An arginine projecting from a helix marked this site on a TonB family protein from Rhodobacterales, where helical residues lay beside exposed strands. The binder was an antibody Fv, with VH and VL each numbered sequentially. All structures and binding effects described here were predicted by computation, not measured.

Target sequence: MARISSVGRPSVNARGTAVVRFTINARGGLSSAGIVRSSGSRQLDNAAVQVIHNAIPFLRPPAGARRTFSINIQGR

Starting Fv: VH: DVQLKQSGPGLVQPSQSLSITCTVSGFSLTDHAVHWVRQSPGKGLEWLGVIWLEGDTRYNAAFISRLTISKDNSKSQVFFKMNSLQANDTGIYYCGREGIFPAISYWGQGTSVTVSS VL: DIQMTQTTSSLSASLGDRVTISCRASQDVSKNVNWYQQKPDGTVKLLIYYANRLYSGVPSRFSGSGSGTDYSLTISNLEQEDIATYFCQQYYSTSLTFGGGTKLEIK

This is the structural model for those sequences.
């Protein structure tokens, strides 16, 4: 998995934390990505999803490995 | 095949409630948010609200006092309920699946709602 | 609320034409703009997201452009199936809003 910790912080000037759930396909791309808990800021929520998208490609998951992750994306 | 199939009554009497069920297939409600949008002759397309992956909601402020969106992830159903309908609530009501970006990537067929006197 | 304005409500063009539909936001929406097609039977499809990204399965004759407050949808080589109403939509603010639509007819 391309470092989930390296997904990084968005460059949006909005405080709060968005929780994003995403699923990685066998080729390291995304099968899905969506907001679990809104930060309260649409700008931060949009940026949080964009940060996940910009991390493509992730490391290809081994057969049988976990493919679905939730991550907290904090604003500045 | 991503599909959103809508049901519910098409004719509603004034001051009564509207209930629409959006039954989804081809995706999981735990992976995608669902939006509700209506289209009326006077106001065009209006966003009504969203339900996110684990049930958090947000509503258009103009509707928050009379709108409830809920879902049952295991039944693949999203429920829309709006109270106190008036004539200007006449229109077509859509559910729609959010894609990877905040865009409604697939839309239901629409539910035509007429509020008659 | 952020208002999305499509000043052209109706547009007539010939098959094979290149058509541009404009949309203006009441404030900078930082390319957080989607475009939708509504067919006469009511069917709605996503065409463009994030101002200029083509959604999967959409013909390449559709394209989007713009930044800040000014956005446009371009249809090149117009086809009969493109008879529809086209809506822009912003997702920059918490309350999502749509343009009034531009109805495209083939003459």
């Amino acid at each position: 998995m391309a470092r989930i910790s390296s997904v990084g912080r968005p460059s949006v000037n909005a405080r709060g934390t968005a929780v994003v759930r995403f699923t990685i396909n066998a080729r390291g791309g995304l099968s899905s990505a969506g907001i679990v808990r809104s930060s309260g800021s649409r700008q931060l929520d949009n940026a949080a999803v964009q940060v996940i998208h910009n991390a493509i490609p992730f490391l290809r998951p081994p057969a049988g490995a976990r493919r679905t992750f939730s991550i907290n994306i904090q604003g500045r | 095949d991503v599909q959103l199939k809508q049901s519910g009554p098409g004719l509603v009497q004034p001051s009564q409630s509207l209930s629409i069920t959006c039954t989804v297939s081809g995706f999981s409600l735990t992976d995608h948010a669902v939006h509700w949008v209506r289209q009326s002759p006077g106001k065009g397309l209006e966003w009504l609200g969203v339900i996110w992956l684990e049930g958090d909601t947000r509503y258009n402020a103009a509707f928050i006092s009379r709108l409830t969106i809920s879902k049952d992830n295991s039944k693949s159903q999203v429920f829309f309920k709006m109270n106190s309908l008036q004539a200007n609530d006449t229109g077509i009501y859509y559910c729609g699946r959010e894609g990877i970006f905040p865009a409604i990537s697939y839309w239901g067929q629409g539910t035509s709602v007429t509020v008659s006197s | 609320d952020i208002q999305m304005t499509q000043t052209t409500s109706s547009l007539s063009a010939s098959l094979g034409d290149r058509v541009t539909i404009s949309c203006r936001a009441s404030q900078d929406v930082s390319k957080n703009v989607n475009w939708y097609q509504q067919k006469p039977d009511g069917t709605v499809k996503l065409l463009i997201y994030y101002a200029n990204r083509l959604y999967s399965g959409v013909p390449s004759r559709f394209s989007g452009s713009g930044s800040g407050t000014d956005y446009s949808l371009t249809i090149s080589n117009l086809e009969q199936e493109d008879i529809a109403t086209y809506f822009c939509q912003q997702y920059y603010s918490t309350s999502l809003t749509f343009g009034g639509g531009t109805k495209l007819e083939i003459k």

Residues labelled VH or VL belong to the binder; those without a chain label belong to the target. Initially, VH Trp52, Leu53 and Glu54 covered the strand region around Arg21 and Ile35, while VH 100–102 reached Leu30 and the helix from Asn46 to His53. The backbone of VL 91–94 hydrogen-bonded to Arg42, Gln43 and Asn46. Each step was compared with its parent, the best design up to that point.

## Step 1: VH 100, VL 94

Variant VH p.Ile100Phe + VL p.Thr94Lys showed a large predicted loss in affinity. VH Ile100 had rested against Leu30, and the VL Thr94 backbone had bonded to Arg42. The variant could not be placed reliably on the target. Lysine may have been repelled by Arg42, but the changes were not separated. The parent was retained.

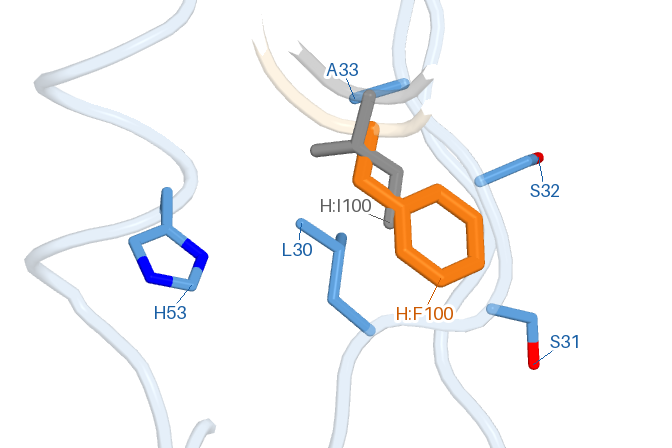
VH p.Ile100Phe near Leu30, Ser32 and His53, with the old side chain gray, the new one orange and target residues blue. Throughout, dashed lines are the polar contacts of just the one model drawn; a bond that most other predictions lack is treated as absent in the text.

## Step 2: VH 53 and 56

In the model, VH p.Leu53Tyr + p.Asp56Pro rendered the binder far less sticky, and the pair was discarded. VH Leu53 had packed against Arg21, Gly34, Ile35 and Val36, pairing its backbone with Ile35; VH Asp56 had only grazed Val36 and Arg37. No dependable complex emerged. Either tyrosine's bulk or proline's rigid backbone could have disturbed this CDR-H2 fit.

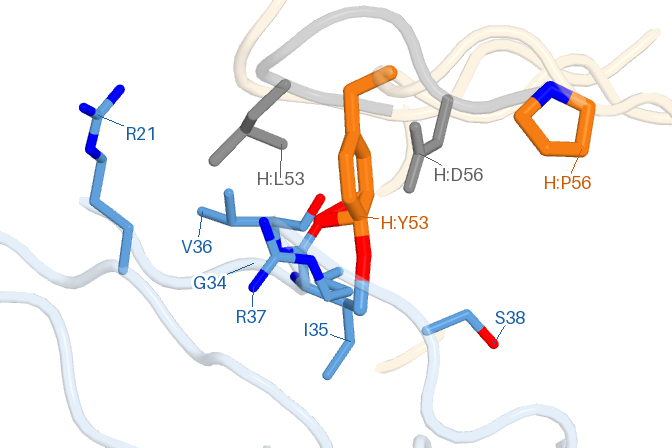
VH p.Leu53Tyr + p.Asp56Pro beside Arg21 and Gly34 through Ser38.

## Step 3: VH 32

VH p.His32Tyr was expected to weaken binding and was dropped. This CDR-H1 histidine had merely brushed Ser32, yet with tyrosine the binding geometry became uncertain. So marginal a contact did not explain the result.

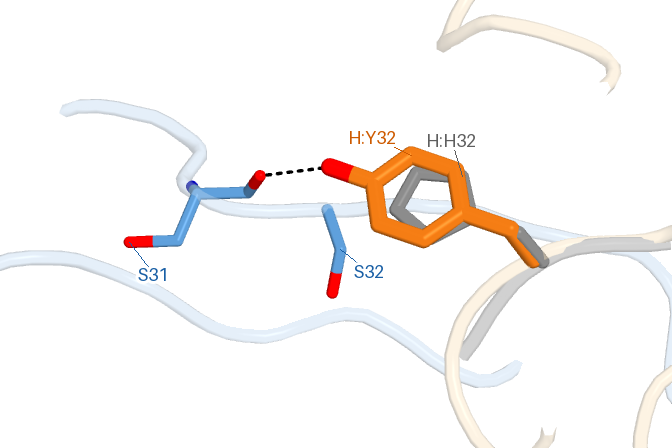
VH p.His32Tyr near Ser31 and Ser32.

## Step 4: VH 53

There was reason to expect that VH p.Leu53Arg made binding much weaker. Leucine's close fit against the strands gave way to an unresolved arrangement. A long, positive side chain presumably suited neither the nonpolar Ile35 and Val36 nor the like charge of Arg21. Leucine was kept.

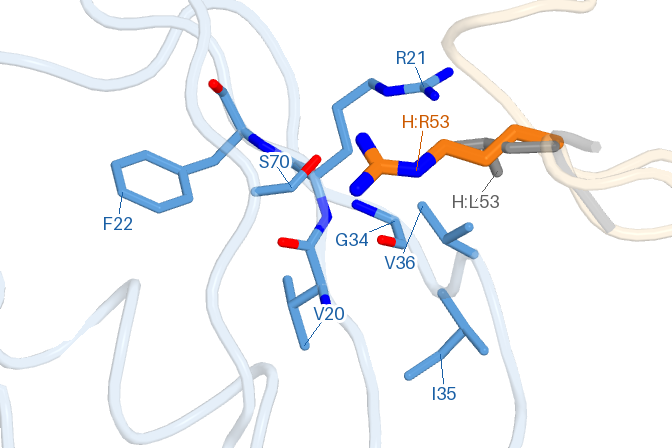
VH p.Leu53Arg, laid onto the parent's pose, near Arg21, Gly34, Ile35 and Val36.

## Step 5: VH 54

VH p.Glu54Phe appeared to impair predicted binding severely. Glutamate had lain against Arg21 and Val36 and formed a salt bridge with Arg21; phenylalanine yielded no trustworthy placement. A ring can cover nonpolar surface but cannot balance an arginine's charge, which probably mattered here. The parent stood.

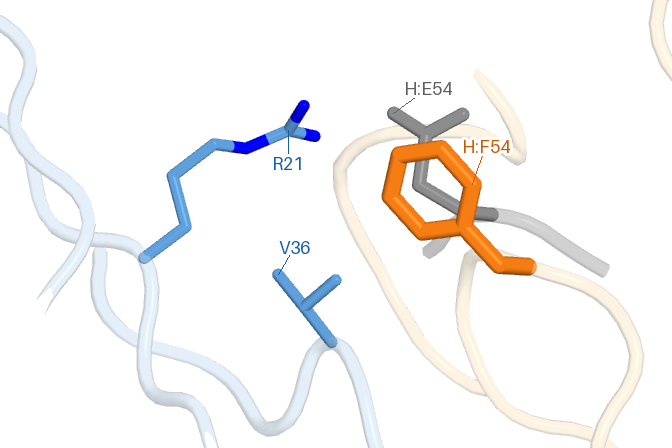
VH p.Glu54Phe beside Arg21 and Val36.

## Step 6: VH 100, VL 94

Variant VH p.Ile100Leu + VL p.Thr94Trp gave a predicted gain in affinity and became the parent. VH 100 moved from Leu30 to Ser32 and made a backbone hydrogen bond to His53. VL 94 traded its backbone bond with Arg42 for packing against it, while the VL Tyr91 backbone acquired a bond to that arginine. Aromatic rings pair well with arginine, although the gain could not be assigned to either change.

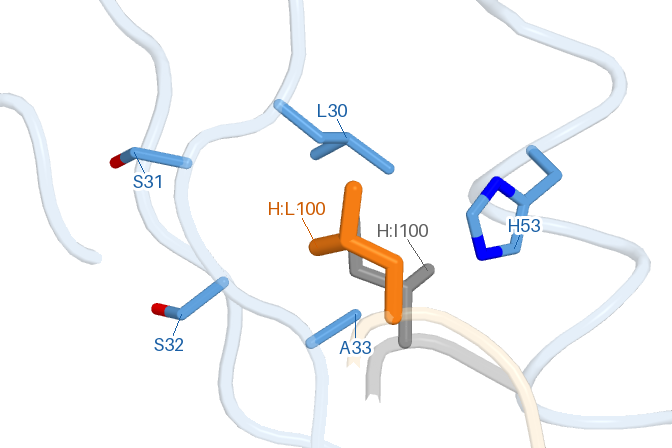
VH p.Ile100Leu near Leu30, Ser32 and His53.

## Step 7: VH 30 and 100, VL 32 and 94

VH p.Thr30Ser + VH p.Leu100Ile + VL p.Asn32Ser + VL p.Trp94Ile left the modelled binder much less sticky and was rejected. In the parent, these positions had contacted Arg21, Ser32 and His53, Asn46 (faintly), and Arg42, respectively. The variant had no credible binding orientation. Removing the ring from Arg42 was one possible cause among the four changes.

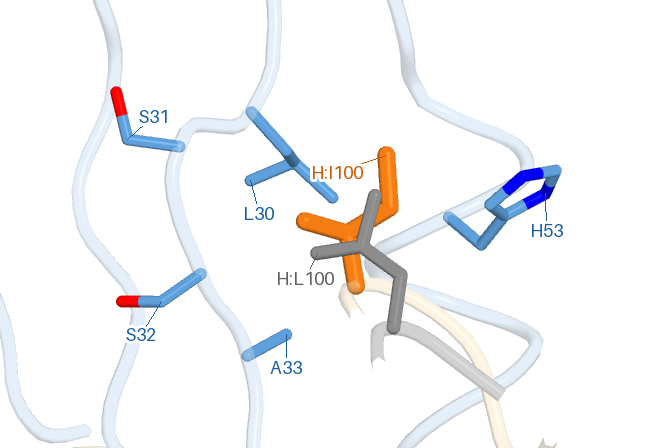
VH p.Leu100Ile near Leu30, Ser32 and His53.

## Step 8: VH 101

VH p.Phe101Ile was expected to strengthen binding and was carried forward. Phenylalanine had leaned on His53, whereas isoleucine made no persistent target contact. Elsewhere, VH Glu98 formed a salt bridge with Arg42, and VL Tyr91 lost its backbone bond to that residue. The smaller side chain may have let CDR-H3 settle so that the opposite charges met.

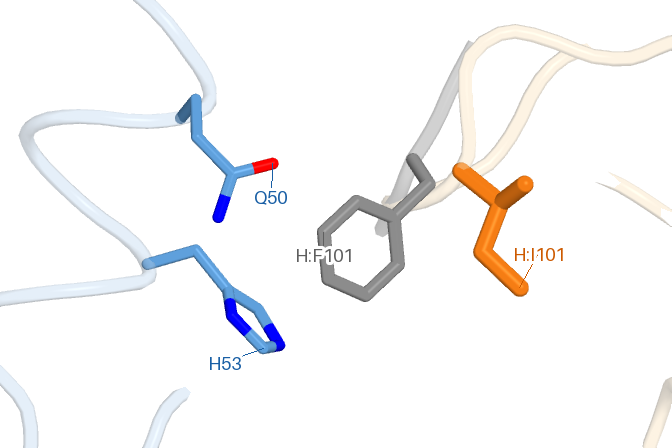
VH p.Phe101Ile near Gln50 and His53.

## Step 9: VH 31, 100 and 102, VL 96

The prediction for VH p.Asp31Tyr + VH p.Leu100Tyr + VH p.Pro102Val + VL p.Leu96Arg was much weaker binding, and the parent was kept. VH 31 shifted from Ser32 to Arg21 and Thr68, VH 100 exchanged Ala33 for His53, and VH Val102 packed on Asn46 and Val49.

However, VL 96 no longer packed on Arg42, the VH Glu98 salt bridge disappeared, and VH Glu54 lost its packing on Arg21. Disruption around both arginines, perhaps partly from the positive charge at VL 96, seemingly outweighed the new contacts.

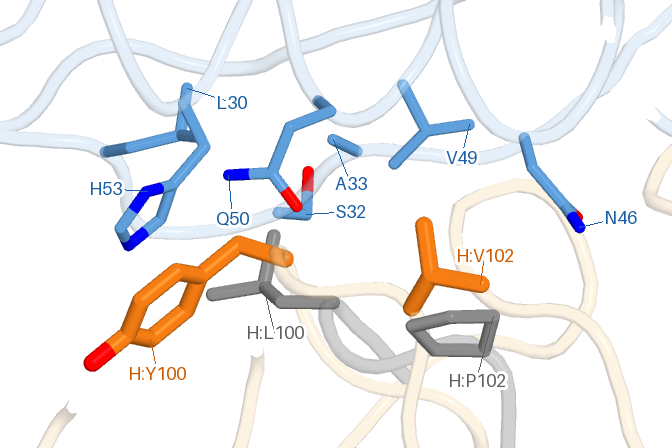
VH p.Leu100Tyr + p.Pro102Val near Leu30, Ser32, Asn46, Val49 and His53.

## Step 10: VL 92

VL p.Tyr92Lys appeared to have essentially no effect on predicted binding. Lysine lay against Gln43 as tyrosine had, suggesting that its hydrocarbon stem could stand in for the ring. The parent kept tyrosine.

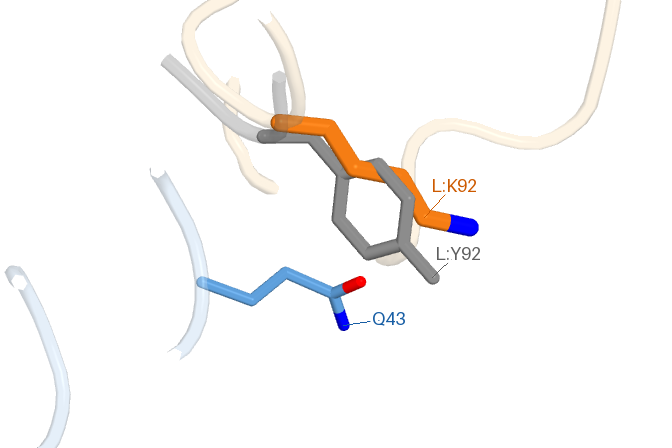
VL p.Tyr92Lys beside Gln43.

## Step 11: VL 94

Variant VL p.Trp94Tyr produced a computed gain in affinity and replaced the parent. Tyrosine preserved tryptophan's packing on Arg42, extended it to Ser41 and hydrogen-bonded to Asp45. A ring tipped with a hydroxyl seemed well matched to an arginine with a carboxylate nearby.

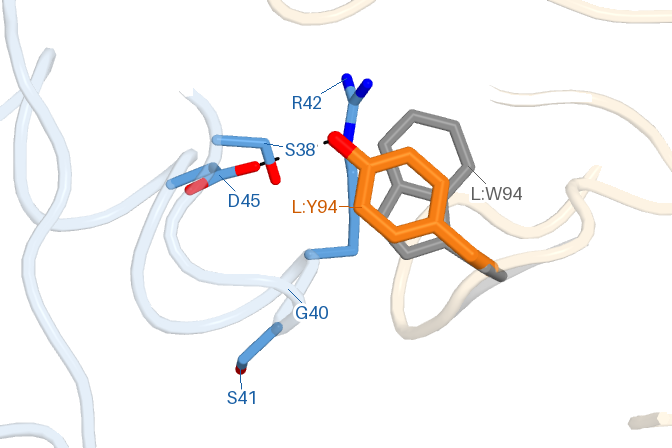
VL p.Trp94Tyr near Ser41, Arg42 and Asp45.

## Step 12: VH 98

In the model, VH p.Glu98Tyr made the binder far less sticky. The glutamate that had formed a salt bridge with Arg42 was gone, and the complex could no longer be modelled with confidence. Lost charge pairing, added bulk or both were plausible causes. Glutamate was retained.

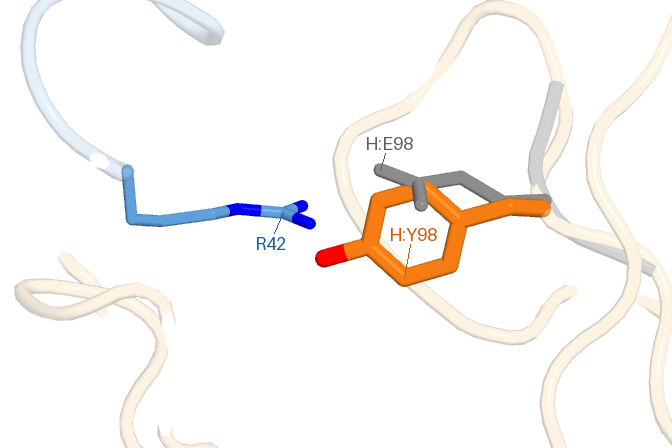
VH p.Glu98Tyr, laid onto the parent's pose, beside Arg42.

## Step 13: VH 53, VL 92–94

VH p.Leu53Ile + VL p.Tyr92His + VL p.Ser93Arg + VL p.Tyr94Glu was expected to weaken binding greatly and was set aside. VH Ile53 kept the backbone bond to Ile35, but neither it nor VH Glu54 packed on Arg21. VL 92 lost its hydrogen bond and packing with Gln43, and VL 93 remained peripheral. VL Glu94 still met Arg42 but lost Ser41 and Asp45, whose negative charge may have opposed it. Both regions thus loosened together.

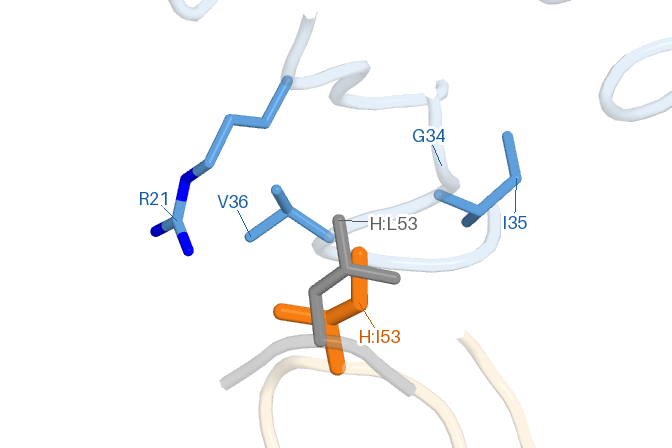
VH p.Leu53Ile near Arg21, Gly34, Ile35 and Val36.

## Step 14: VH 35, VL 96

There was reason to expect weaker binding from VH p.His35Phe + VL p.Leu96Val, so the parent stood. VH 35 only skimmed Arg42 before and after, while the shorter VL Val96 largely lost leucine's packing on it. VL Tyr91 also lost its backbone bond to Asn46. Valine may have left the space beside Arg42 underfilled, though an effect of phenylalanine was not excluded.

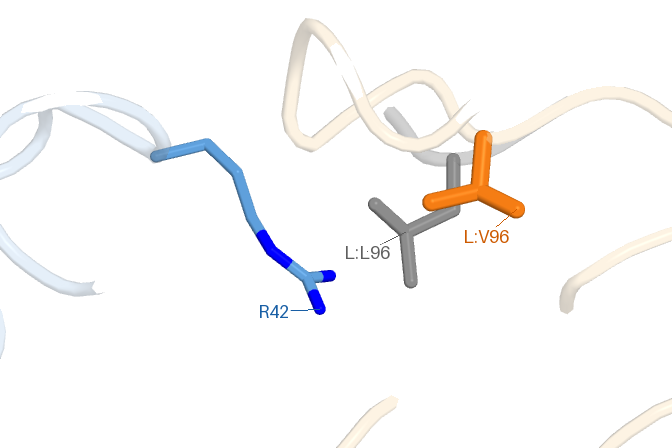
VL p.Leu96Val beside Arg42.

## Step 15: VH 33, 100 and 102, VL 30

VH p.Ala33Ser + VH p.Leu100Phe + VH p.Pro102Leu + VL p.Ser30Asp appeared to improve modelled binding, and all four were carried forward. VH Phe100 kept Leu30 and Ala33 and added Ser32 and His53. VH Leu102 packed on Asn46 and Val49, where proline had scarcely reached the helix. VH 33 and VL 30 made no lasting target contact in either form.

The VL Tyr91 backbone bond to Arg42 returned, although VH Asp31 lost its packing on Ser32. Fuller nonpolar coverage by CDR-H3 was a likely explanation, but no change was isolated. The loss in step 1 therefore probably reflected VL Lys94 or the different parent.

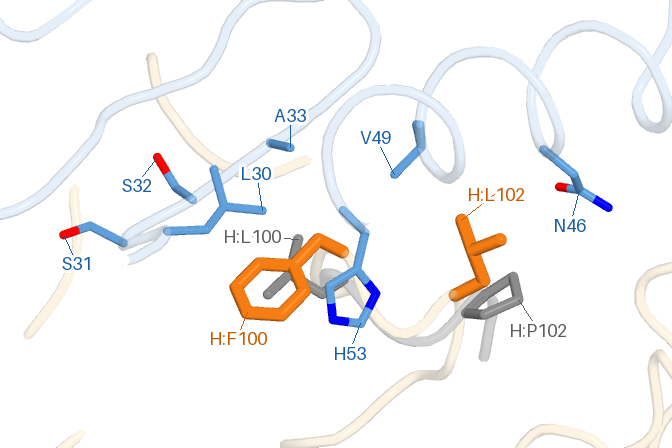
VH p.Leu100Phe + p.Pro102Leu near Leu30, Ser32, Ala33, Asn46, Val49 and His53.

## Step 16: VL 50 and 94

Variant VL p.Tyr50Trp + p.Tyr94Arg showed a large computed loss in affinity and was discarded. VL Tyr50 had made no stable target contact, whereas VL Tyr94 had engaged Ser41, Arg42 and Asp45. The variant's position on the target was indeterminate. As in step 1, a positive charge beside Arg42 was a suspect, again without being tested alone.

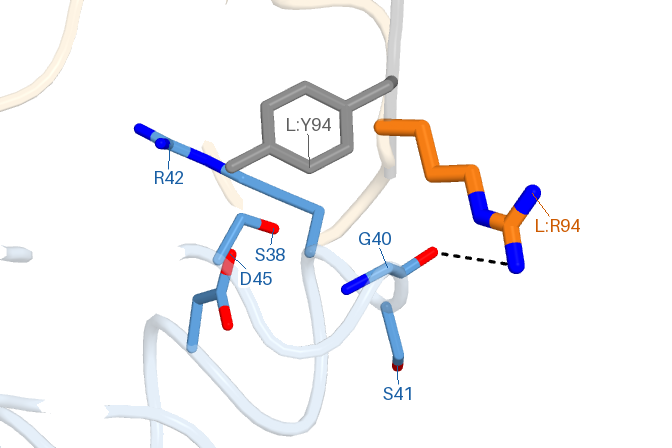
VL p.Tyr94Arg near Ser41, Arg42 and Asp45.

## Step 17: VH 31 and 53

VH p.Asp31Asn + p.Leu53Ile rendered the modelled binder much less sticky, and the parent was retained. VH 31 remained marginal, while VH 53 lost its packing on Arg21 and its backbone bond to Ile35. VH Glu54 switched its salt bridge from Arg21 to Arg37, which VH Asp56 relinquished. Isoleucine, branching closer to the backbone, may have fitted poorly, as suspected in step 13; removing a negative charge near Arg21 could also have contributed.

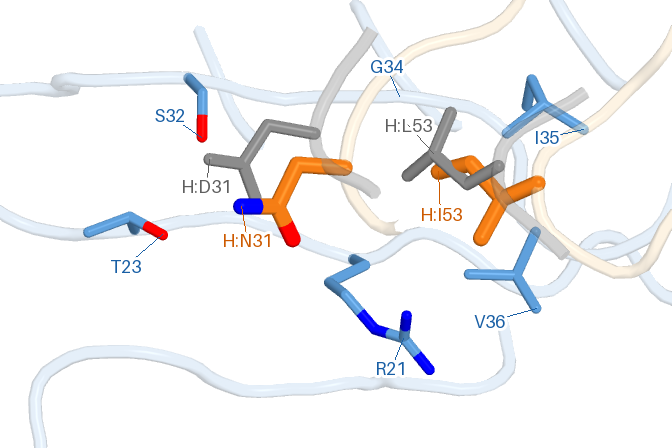
VH p.Leu53Ile + p.Asp31Asn near Arg21, Ser32, Ile35 and Val36.

## Resulting design and site preferences

The best design came from step 15 and was predicted to bind far better than the starting Fv, with a confidently modelled interface. It carried VH p.Ala33Ser + p.Ile100Phe + p.Phe101Ile + p.Pro102Leu and VL p.Ser30Asp + p.Thr94Tyr.

Final Fv: VH: DVQLKQSGPGLVQPSQSLSITCTVSGFSLTDHSVHWVRQSPGKGLEWLGVIWLEGDTRYNAAFISRLTISKDNSKSQVFFKMNSLQANDTGIYYCGREGFILAISYWGQGTSVTVSS VL: DIQMTQTTSSLSASLGDRVTISCRASQDVDKNVNWYQQKPDGTVKLLIYYANRLYSGVPSRFSGSGSGTDYSLTISNLEQEDIATYFCQQYYSYSLTFGGGTKLEIK

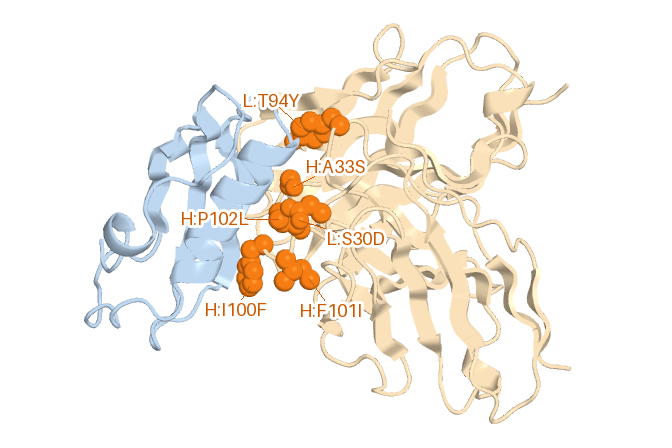
The final complex, with the target pale blue, the binder pale orange and side chains differing from the start as orange spheres.

The predictions favored acidic partners for the target's arginines: VH Glu54 for Arg21, VH Glu98 for Arg42 and, with less direct evidence, VH Asp56 for Arg37. Around Arg42 they also favored leucine at VL 96 and tyrosine at VL 94, which reached Asp45 as well. The strands were best served by leucine at VH 53, with its backbone paired to Ile35. In CDR-H3, the preferred combination was an aromatic ring at VH 100 between Leu30 and His53, isoleucine rather than phenylalanine at VH 101, and leucine at VH 102 against Asn46 and Val49. VL 92 tolerated either tyrosine or lysine.

The predictions argued against replacing either glutamate with an aromatic residue, placing tyrosine at VH 32, or exchanging VH Leu53. They also disfavored positive charges facing Arg21 or Arg42, shown directly at VH 53 and inferred from combined changes at VL 94 and 96.